Target, thiol:disulfide interchange protein DsbC from Enterobacteriaceae: MKKGFMLFTLLAAFSGFAQADDAAIQQTLAKMGIKSSDIQPAPVAGMKTVLTNSGVLYITDDGKHIIQGPMYDVSGTAPVNVTNKMLLKQFECA

Starting antibody Fv, with heavy and light chains each numbered sequentially: VH: EVKLVESGGGLVKPGGSLKLSCAASGFTLSSYDMSWVRQTADKRLEWVASITDKSIIQYSGSVKGRFTISRDIARNILYLQMSSLRSEDTAMYYCARGSPSYPAFDYWGQGTLVTVSA VL: DVVVTQTPLSLPVSLGDQASISCRSSQSFEGFALLQNVEWYLQKPGQSPKLLIYKVSNRHSGVPDRFSGSGSGTDFTLKISRVEAEDLGVYYCFQFFMMKRTFGGGTKLEIK

Folding the sequences together gives this model.
Amino acid sequence: MKKGFMLFTLLAAFSGFAQADDAAIQQTLAKMGIKSSDIQPAPVAGMKTVLTNSGVLYITDDGKHIIQGPMYDVSGTAPVNVTNKMLLKQFECA
Amino acid sequence: EVKLVESGGGLVKPGGSLKLSCAASGFTLSSYDMSWVRQTADKRLEWVASITDKSIIQYSGSVKGRFTISRDIARNILYLQMSSLRSEDTAMYYCARGSPSYPAFDYWGQGTLVTVSA
Amino acid sequence: DVVVTQTPLSLPVSLGDQASISCRSSQSFEGFALLQNVEWYLQKPGQSPKLLIYKVSNRHSGVPDRFSGSGSGTDFTLKISRVEAEDLGVYYCFQFFMMKRTFGGGTKLEIK
């Protein structure tokens, strides 16, 4: 049974179906007037990384809390600025 | 060259309806935040409605429930469907484009006049 | 609701004068700089508004450097260091705050 045409219709609806977590984050970003270039996983569960023209934000999956700052991984022998590592990777890939 | 051309204004009685259009050229309308802003006879400016590049729709409290913003992506046209019109809706209606990086209105059309009078 | 109060309502000047326009908001974004979205627009007679200043102090492309914006918290200012004839018209400040977009009441810059 070939339903490929219905699948393309679902793909169009899927582009309007940002992941549920991303949908809440997009609503918050629109409410606050923040333009983002990308939304990526965060090092902390329950959050996402939001890349903006003015820096990096971390936002909870439900969109209700924002942290503006660098985030450091302190699990090793010295702190690692994971926010800077993400920004450097973005420039290298570009 | 970026251009915005509004149309569909006119005289309408209170309680009536009107649909405004904004034809966009020089850019893809769905890639930008788009807004309606109105100017009353006393020269005050009032934001009316916006649709973001992520298709998130926002209304001012004065028009929510009465006005509907929409767009035809294939024709590159922004719309404002107005219903239950009141005399205080009388204004010049502008179509405005949002900046890609910040919430500023970087391009405006010339406006279309809506008059709501008994 | 956000209230944006703009003063003065009318500002008569001579050409070459310095002009200063004040914008006060009932809401403050101090402490989260990414959200200070304050703008200035000029509407010349018979024209649509045009963007002058965005994010408090940044001049839009093509805006002369005699225009400057400043301020923080609830108080913002537009200055014109030497008024020229093409600067005449109505100036509006604008604030974006938590979805709400609010224009000030306007300041008419005119020759006395």

Every structure and binding outcome here is a computed prediction, not a measurement.

## Variant 1

Do heavy D53W and light F32L leave the antibody binding better or worse than the starting parent? Much worse, by prediction, so both are dropped.

In the parent, heavy D53 in CDR-H2 forms a salt bridge with target K35, and light F32 in CDR-L1 rests against target M32 and Q68. Tryptophan cannot replace the lost charge, but the variant has no reliable modelled placement, and neither substitution can be singled out.

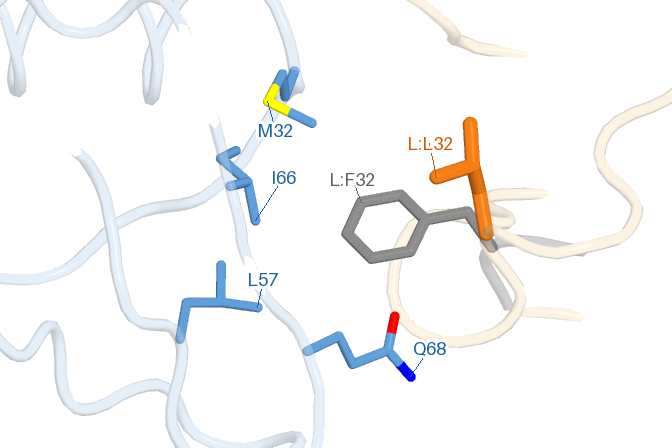
Light F32L beside target M32, L57, I66 and Q68, with the old side chain gray, the new one orange and target residues blue. Each close-up shows one of several predicted models, with close polar atoms joined by dashes; only those that persist from model to model count as bonds in the text.

## Variant 2

With heavy I56N and light F32L, would the complex be more or less stable? Less stable in the prediction, and the parent stays.

Heavy I56 in CDR-H2 lies against Q26, Q27 and A30 on a target helix. Polar asparagine may suit that surface less well, while leucine shrinks the side chain facing target M32. The variant's position is too uncertain to confirm either idea.

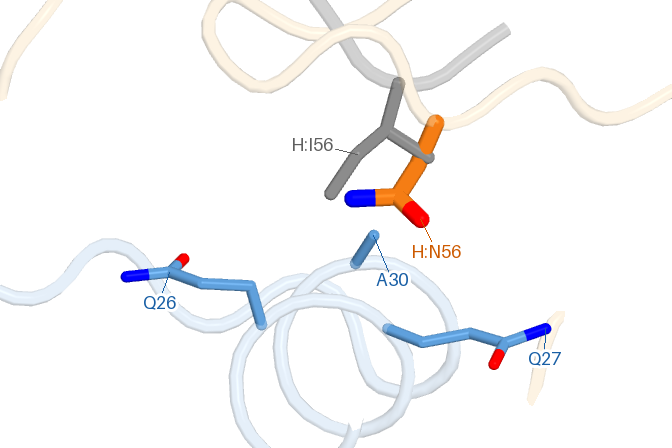
Heavy I56N with target Q26, Q27 and A30.

## Variant 3

How would heavy P100G and light F96Y change the interaction? They are predicted to weaken it greatly, and neither is kept.

Heavy P100 in CDR-H3 only grazes target K35, whereas light F96 in CDR-L3 sits against target K31, M32 and G33. Glycine could loosen its loop, and tyrosine's hydroxyl could be hard to accommodate. Without a dependable structure, both remain guesses.

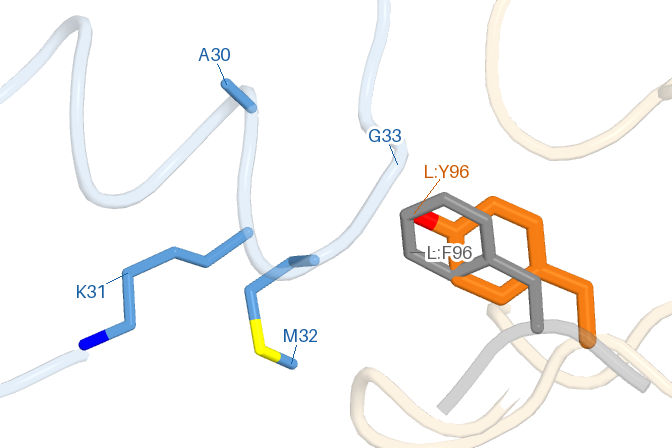
Light F96Y with target A30, K31, M32 and G33.

## Variant 4

Do heavy D53T and light L35G make this a weaker binder? Yes, it is predicted to be weaker, so the parent stands.

Threonine gives up the salt bridge to target K35, and glycine removes the CDR-L1 side chain that covers target I34. The backbone of heavy S99 gains a hydrogen bond to target K35, while light F96 loses touch with target K31. Lost charge pairing and lost packing could both contribute.

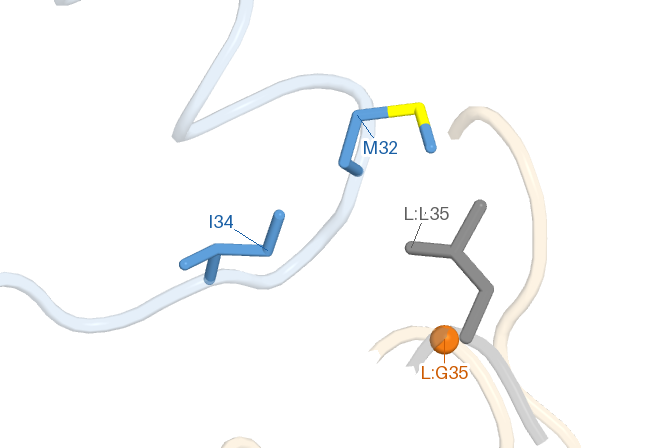
Light L35G with target M32 and I34.

## Variant 5

How does heavy D53T alone alter the interaction? The predicted interaction is diminished, and the substitution is discarded.

The salt bridge to target K35 again disappears, and threonine finds no lasting contact of its own. The heavy S99 backbone again bonds to that lysine, but a neutral hydrogen bond apparently cannot make up for a negatively charged partner.

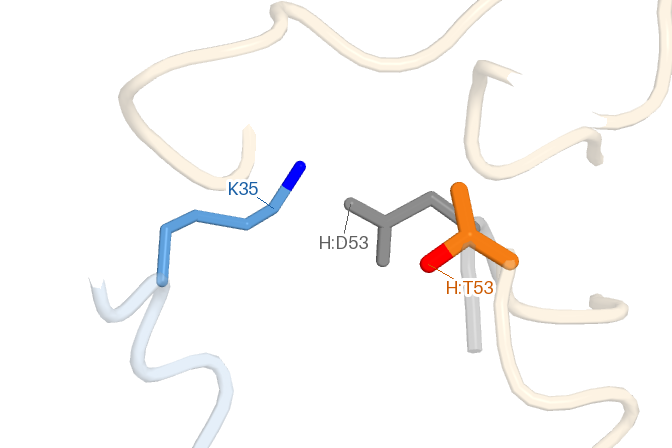
Heavy D53T with target K35.

## Variant 6

Is heavy K54T with light F32V an upgrade? No, it is a large predicted downgrade, and the parent remains.

In the parent, heavy K54 in CDR-H2 leans on target Q26, and light F32 meets target M32 and Q68. Both replacements are shorter and branch near the backbone, so they may fail to reach these partners. The model cannot place the variant firmly enough to tell.

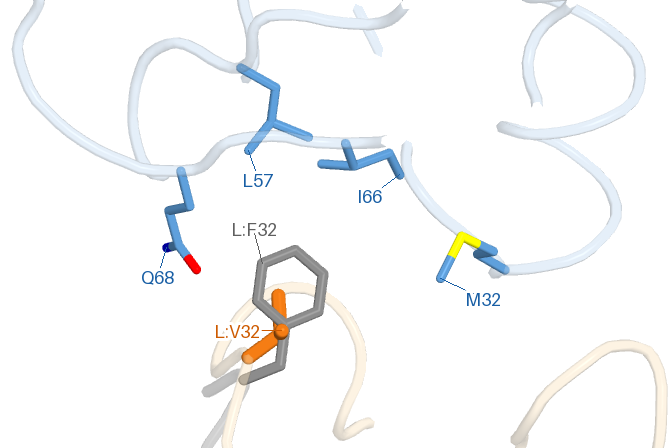
Light F32V with target M32, L57, I66 and Q68.

## Variant 7

Is binding better or worse with heavy P103T and light L34N? It is predicted to be better, and this variant becomes the parent.

In CDR-H3, heavy P103 only brushes target G33, while threonine settles against both G33 and K35. In CDR-L1, light L34 simply rests on polar target residues S54 and Q68, whereas asparagine hydrogen-bonds to both, with backbone groups joining in at S54. Light F96 loses its contact with target K31. Closer packing and a better polar match plausibly outweigh that loss, though the credit belongs to the pair.

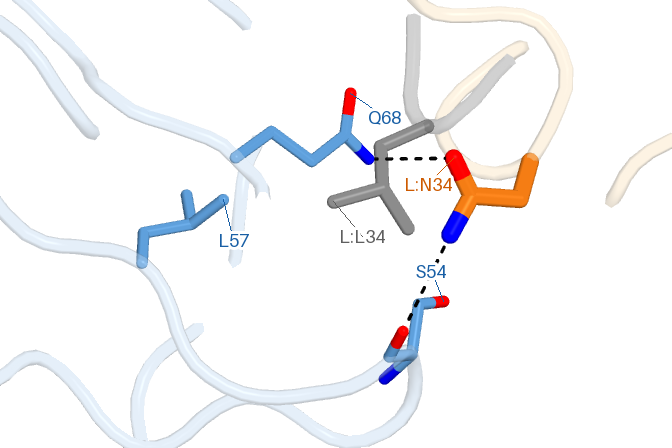
Light L34N with target S54, L57 and Q68.

## Variant 8

Would heavy L29I and light F32L make the complex more or less stable? About equally stable, as modelled, so neither is carried forward.

Heavy position 29 in CDR-H1 makes no persistent target contact with either side chain. Light F32 touches target M32 and I66 in this parent, and leucine keeps these while also reaching L57 and Q68. Another sizeable hydrophobic residue thus seems acceptable here. That casts suspicion on the heavy substitutions in variants 1 and 2, although their parent differs.

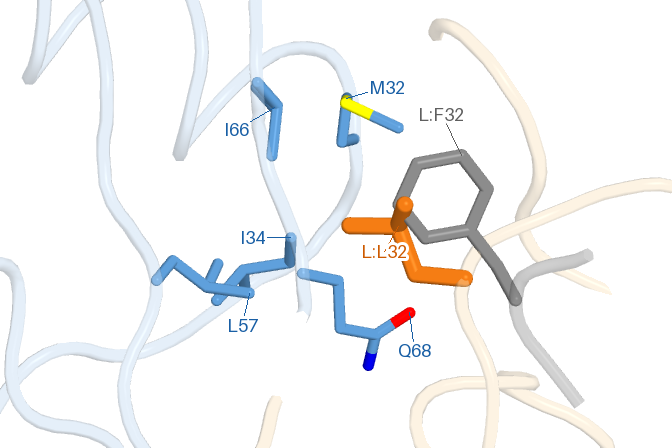
Light F32L with target M32, I34, L57, I66 and Q68.

## Variant 9

What would heavy D53Y and light N34P do to the interaction? They are expected to weaken it sharply, and both are rejected.

Tyrosine removes a charge that pairs with target K35. Proline lacks both the backbone NH and the side-chain amide that equip light N34 for hydrogen bonding with target S54 and Q68. These explanations rest on chemistry alone, since no trustworthy bound arrangement emerges.

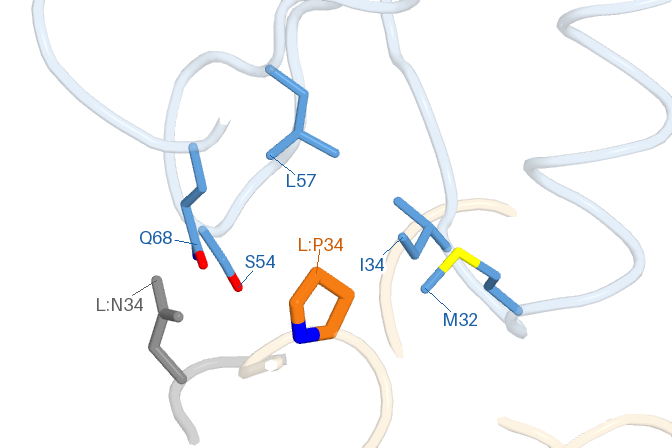
Light N34P, with the variant laid onto the parent's pose, near target M32, I34, S54, L57 and Q68.

## Variant 10

Does heavy K54Y make the antibody a weaker binder? Yes, far weaker by prediction, so the lysine stays.

Lysine and tyrosine both lie against target Q26, and the contacts do not explain the drop. Lysine's charge or flexibility may matter in a way that a rigid ring cannot match.

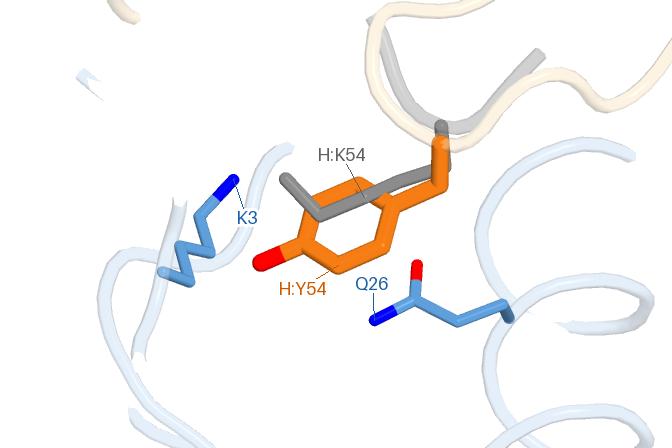
Heavy K54Y with target K3 and Q26.

## Variant 11

How do heavy I56N and heavy Q58D alter the interaction? It is diminished in the prediction, and the parent is retained.

Both sit in CDR-H2. Asparagine keeps isoleucine's contacts with target Q26, Q27 and A30. Heavy Q58, however, hydrogen-bonds to the backbone of target A30, whereas the shorter aspartate merely skims target K31. Light M99 also loses its backbone bond to K31. New packing, of light F96 against target K31 and light M99 against target M32, seems too little to compensate.

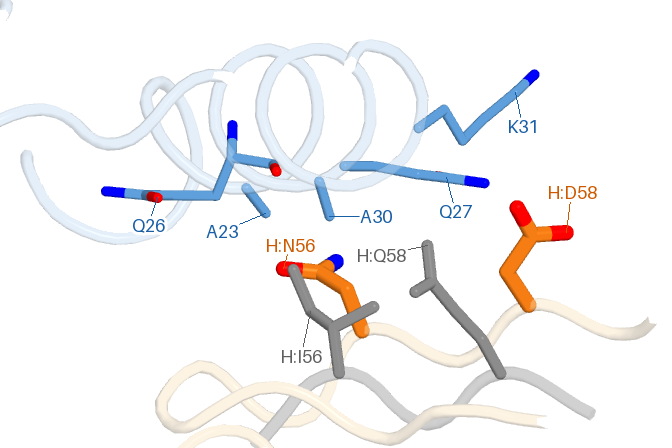
Heavy I56N and Q58D with target A23, Q26, Q27, A30 and K31.

## Variant 12

Is light L35W an upgrade? Yes, a predicted upgrade, and it joins the parent.

Leucine touches target I34 and L57. Tryptophan keeps both, extends over target S54 and G55, and hydrogen-bonds to target T52. Its broad ring and NH group appear well suited to a patch that mixes hydrophobic and polar groups.

Elsewhere, the light G31 backbone bonds to target Q68, light F97 meets target M32, and heavy S101 bonds to target N53 through its side chain instead of its backbone.

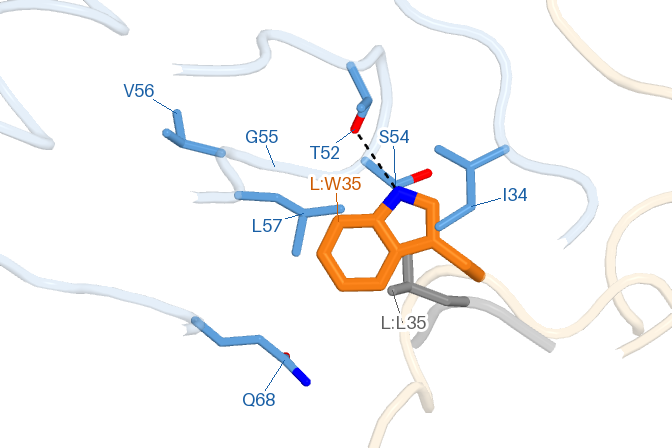
Light L35W with target I34, T52, S54, G55, V56, L57 and Q68.

## Variant 13

Does heavy S101D leave binding better or worse? Neither: predicted binding is about equal, and the parent keeps its serine.

This CDR-H3 serine hydrogen-bonds to target N53 with its side chain, while aspartate does so with its backbone. Having that alternative may explain why the swap matters so little.

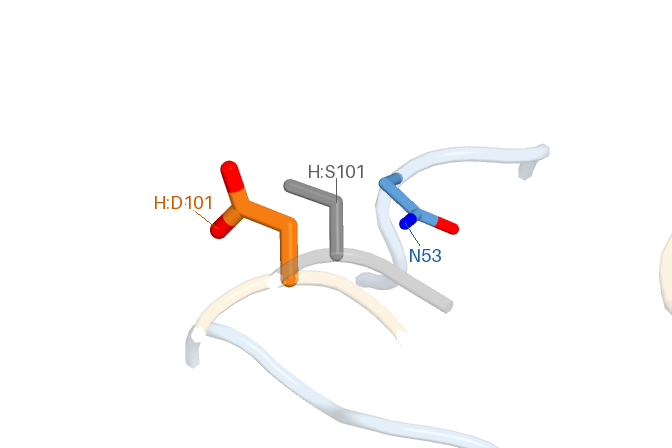
Heavy S101D with target N53.

## Variant 14

If heavy Q58V went in, would the complex be more or less stable? Much less stable, as computed, so glutamine is kept.

Valine nestles against target A30 and K31, but its side chain cannot hydrogen-bond to the A30 backbone. Heavy T103 loses contact with target K35, and light F96 and M99 replace light F97 against target M32. Together with variant 11, this suggests that glutamine's reach and hydrogen-bond donor matter more than added packing.

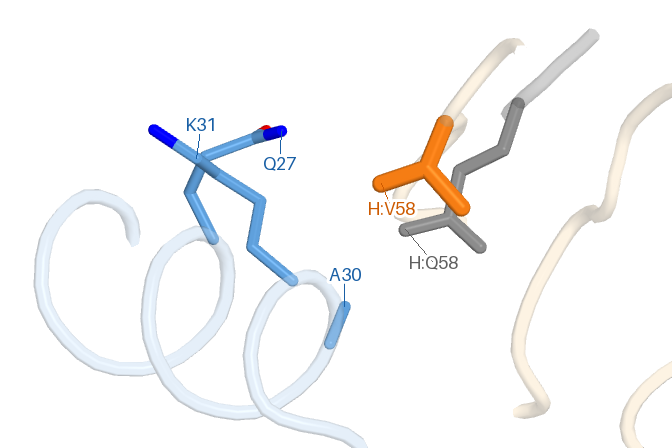
Heavy Q58V with target Q27, A30 and K31.

## Variant 15

How would heavy T52D and light F32S change the interaction? They would weaken it severely, according to the prediction, and neither is adopted.

Heavy position 52 in CDR-H2 has only a glancing contact with target A30, before and after. At light 32, serine trades packing against target M32, I66 and Q68 for a hydrogen bond to Q68, while light G31 loses its own bond to that residue. Uncovering the hydrophobic patch is a plausible cost, though the added charge may also hurt.

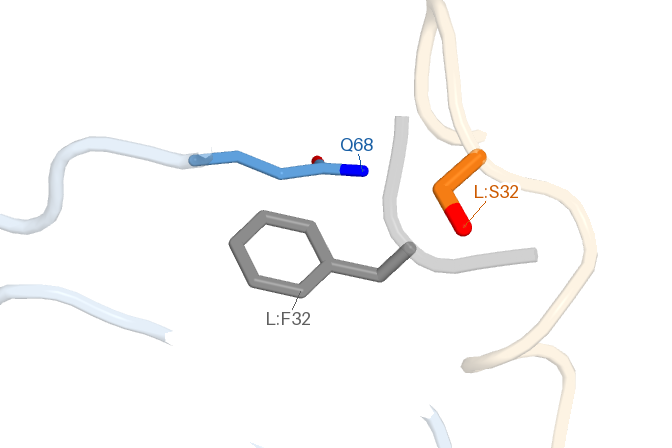
Light F32S near target Q68, with the parent laid onto the variant's pose.

## Variant 16

Do heavy I56A and light N34F weaken the binder? Yes, predicted binding falls steeply, and the parent is unchanged.

Alanine still touches target Q26 and Q27 but no longer reaches A30, and heavy Q58 loses its bond to the A30 backbone. Phenylalanine lies against target S54 and Q68, but the hydrogen bonds to S54 from the light N34 backbone and from light K55 in CDR-L2 disappear. Either site could be responsible, and a new bond from the heavy I57 backbone to target Q27 apparently falls short.

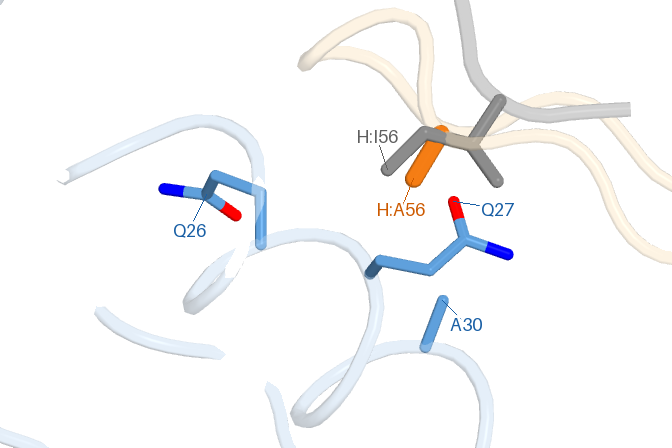
Heavy I56A with target Q26, Q27 and A30.

## Variant 17

How do heavy T103W and light W35M alter the interaction? The modelled interaction is greatly diminished, so both are set aside.

Heavy W103 adds contact with target I34 and a hydrogen bond to the target G33 backbone, yet the salt bridge from heavy D53 to target K35 breaks. Light M35 still touches target I34, S54 and L57, but loses G55 and the bond to T52. Crowding near the lysine and reduced coverage by methionine may both contribute.

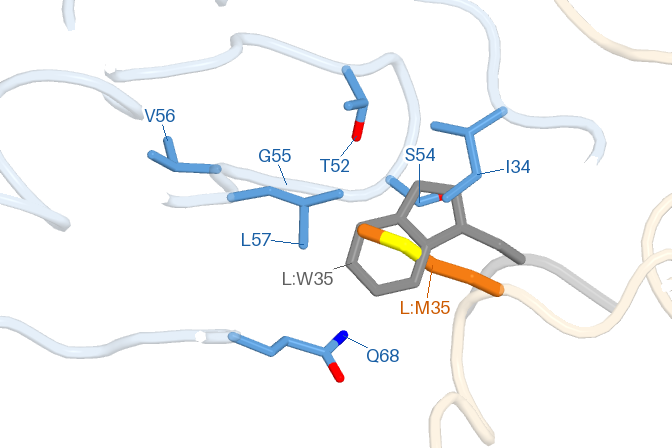
Light W35M with target I34, T52, S54, G55, V56, L57 and Q68.

## Variant 18

Is heavy Q58N with light F32L an upgrade? No, it is a major predicted downgrade, and the parent holds.

Asparagine keeps the amide but is a carbon shorter, and the bond to target A30 is lost. Leucine retains target M32 and Q68 but not I66, while light G31 and F97 lose their contacts with Q68 and M32, respectively. Variants 8 and 14 point toward heavy Q58N as the larger cost, though it is not tested alone.

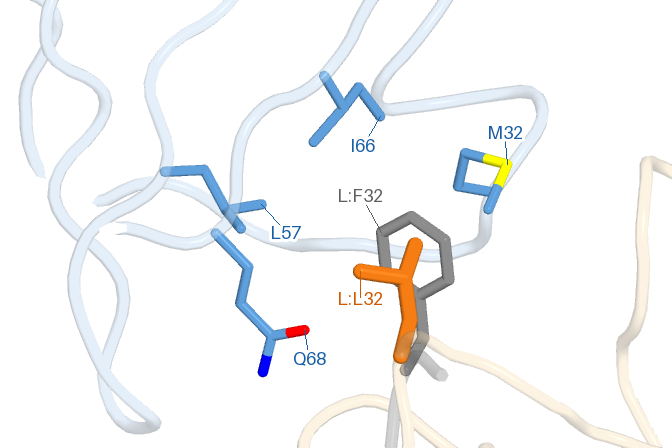
Light F32L with target M32, L57, I66 and Q68.

## The resulting design

The best design overall is variant 12: VH: EVKLVESGGGLVKPGGSLKLSCAASGFTLSSYDMSWVRQTADKRLEWVASITDKSIIQYSGSVKGRFTISRDIARNILYLQMSSLRSEDTAMYYCARGSPSYTAFDYWGQGTLVTVSA VL: DVVVTQTPLSLPVSLGDQASISCRSSQSFEGFANWQNVEWYLQKPGQSPKLLIYKVSNRHSGVPDRFSGSGSGTDFTLKISRVEAEDLGVYYCFQFFMMKRTFGGGTKLEIK

It carries heavy P103T, light L34N and light L35W. It is predicted to bind far better than the start, with moderate confidence in the modelled interface.

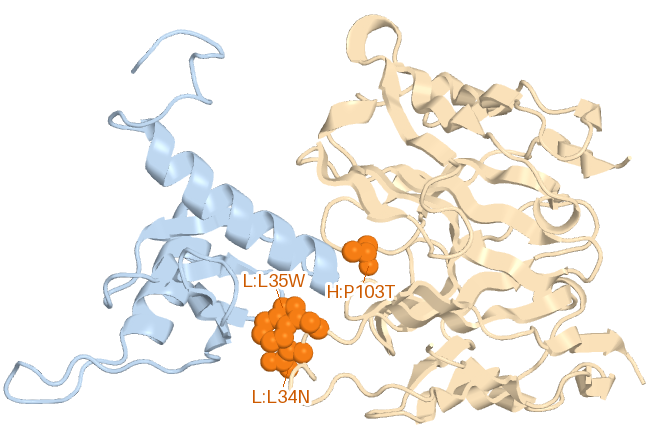
The whole final complex, with the target pale blue, the binder pale orange and side chains that differ from the start as orange spheres.

## What DsbC wants from a binder

On the heavy chain, the predictions favor acidic D33 and D53 around target K35, with compact T103 alongside. Along the target helix, they favor lysine at heavy 54, hydrophobic isoleucine at heavy 56, and glutamine at heavy 58, long enough to bond to the target A30 backbone.

On the light chain, they favor a sizeable hydrophobic residue at 32, hydrogen-bonding asparagine at 34 (introduced together with heavy T103), and tryptophan at 35 to span target I34 through to the patch of T52, G55 and L57. Light F96, F97, M98 and M99 complete the interface along target K31 to G33 through packing and backbone hydrogen bonds.

The predictions disfavor removing the charge at heavy 53, shortening heavy 58 or placing tyrosine at heavy 54. Paired substitutions also argue, less directly, against small residues at light 32 or 35, proline or phenylalanine at light 34, and tryptophan at heavy 103.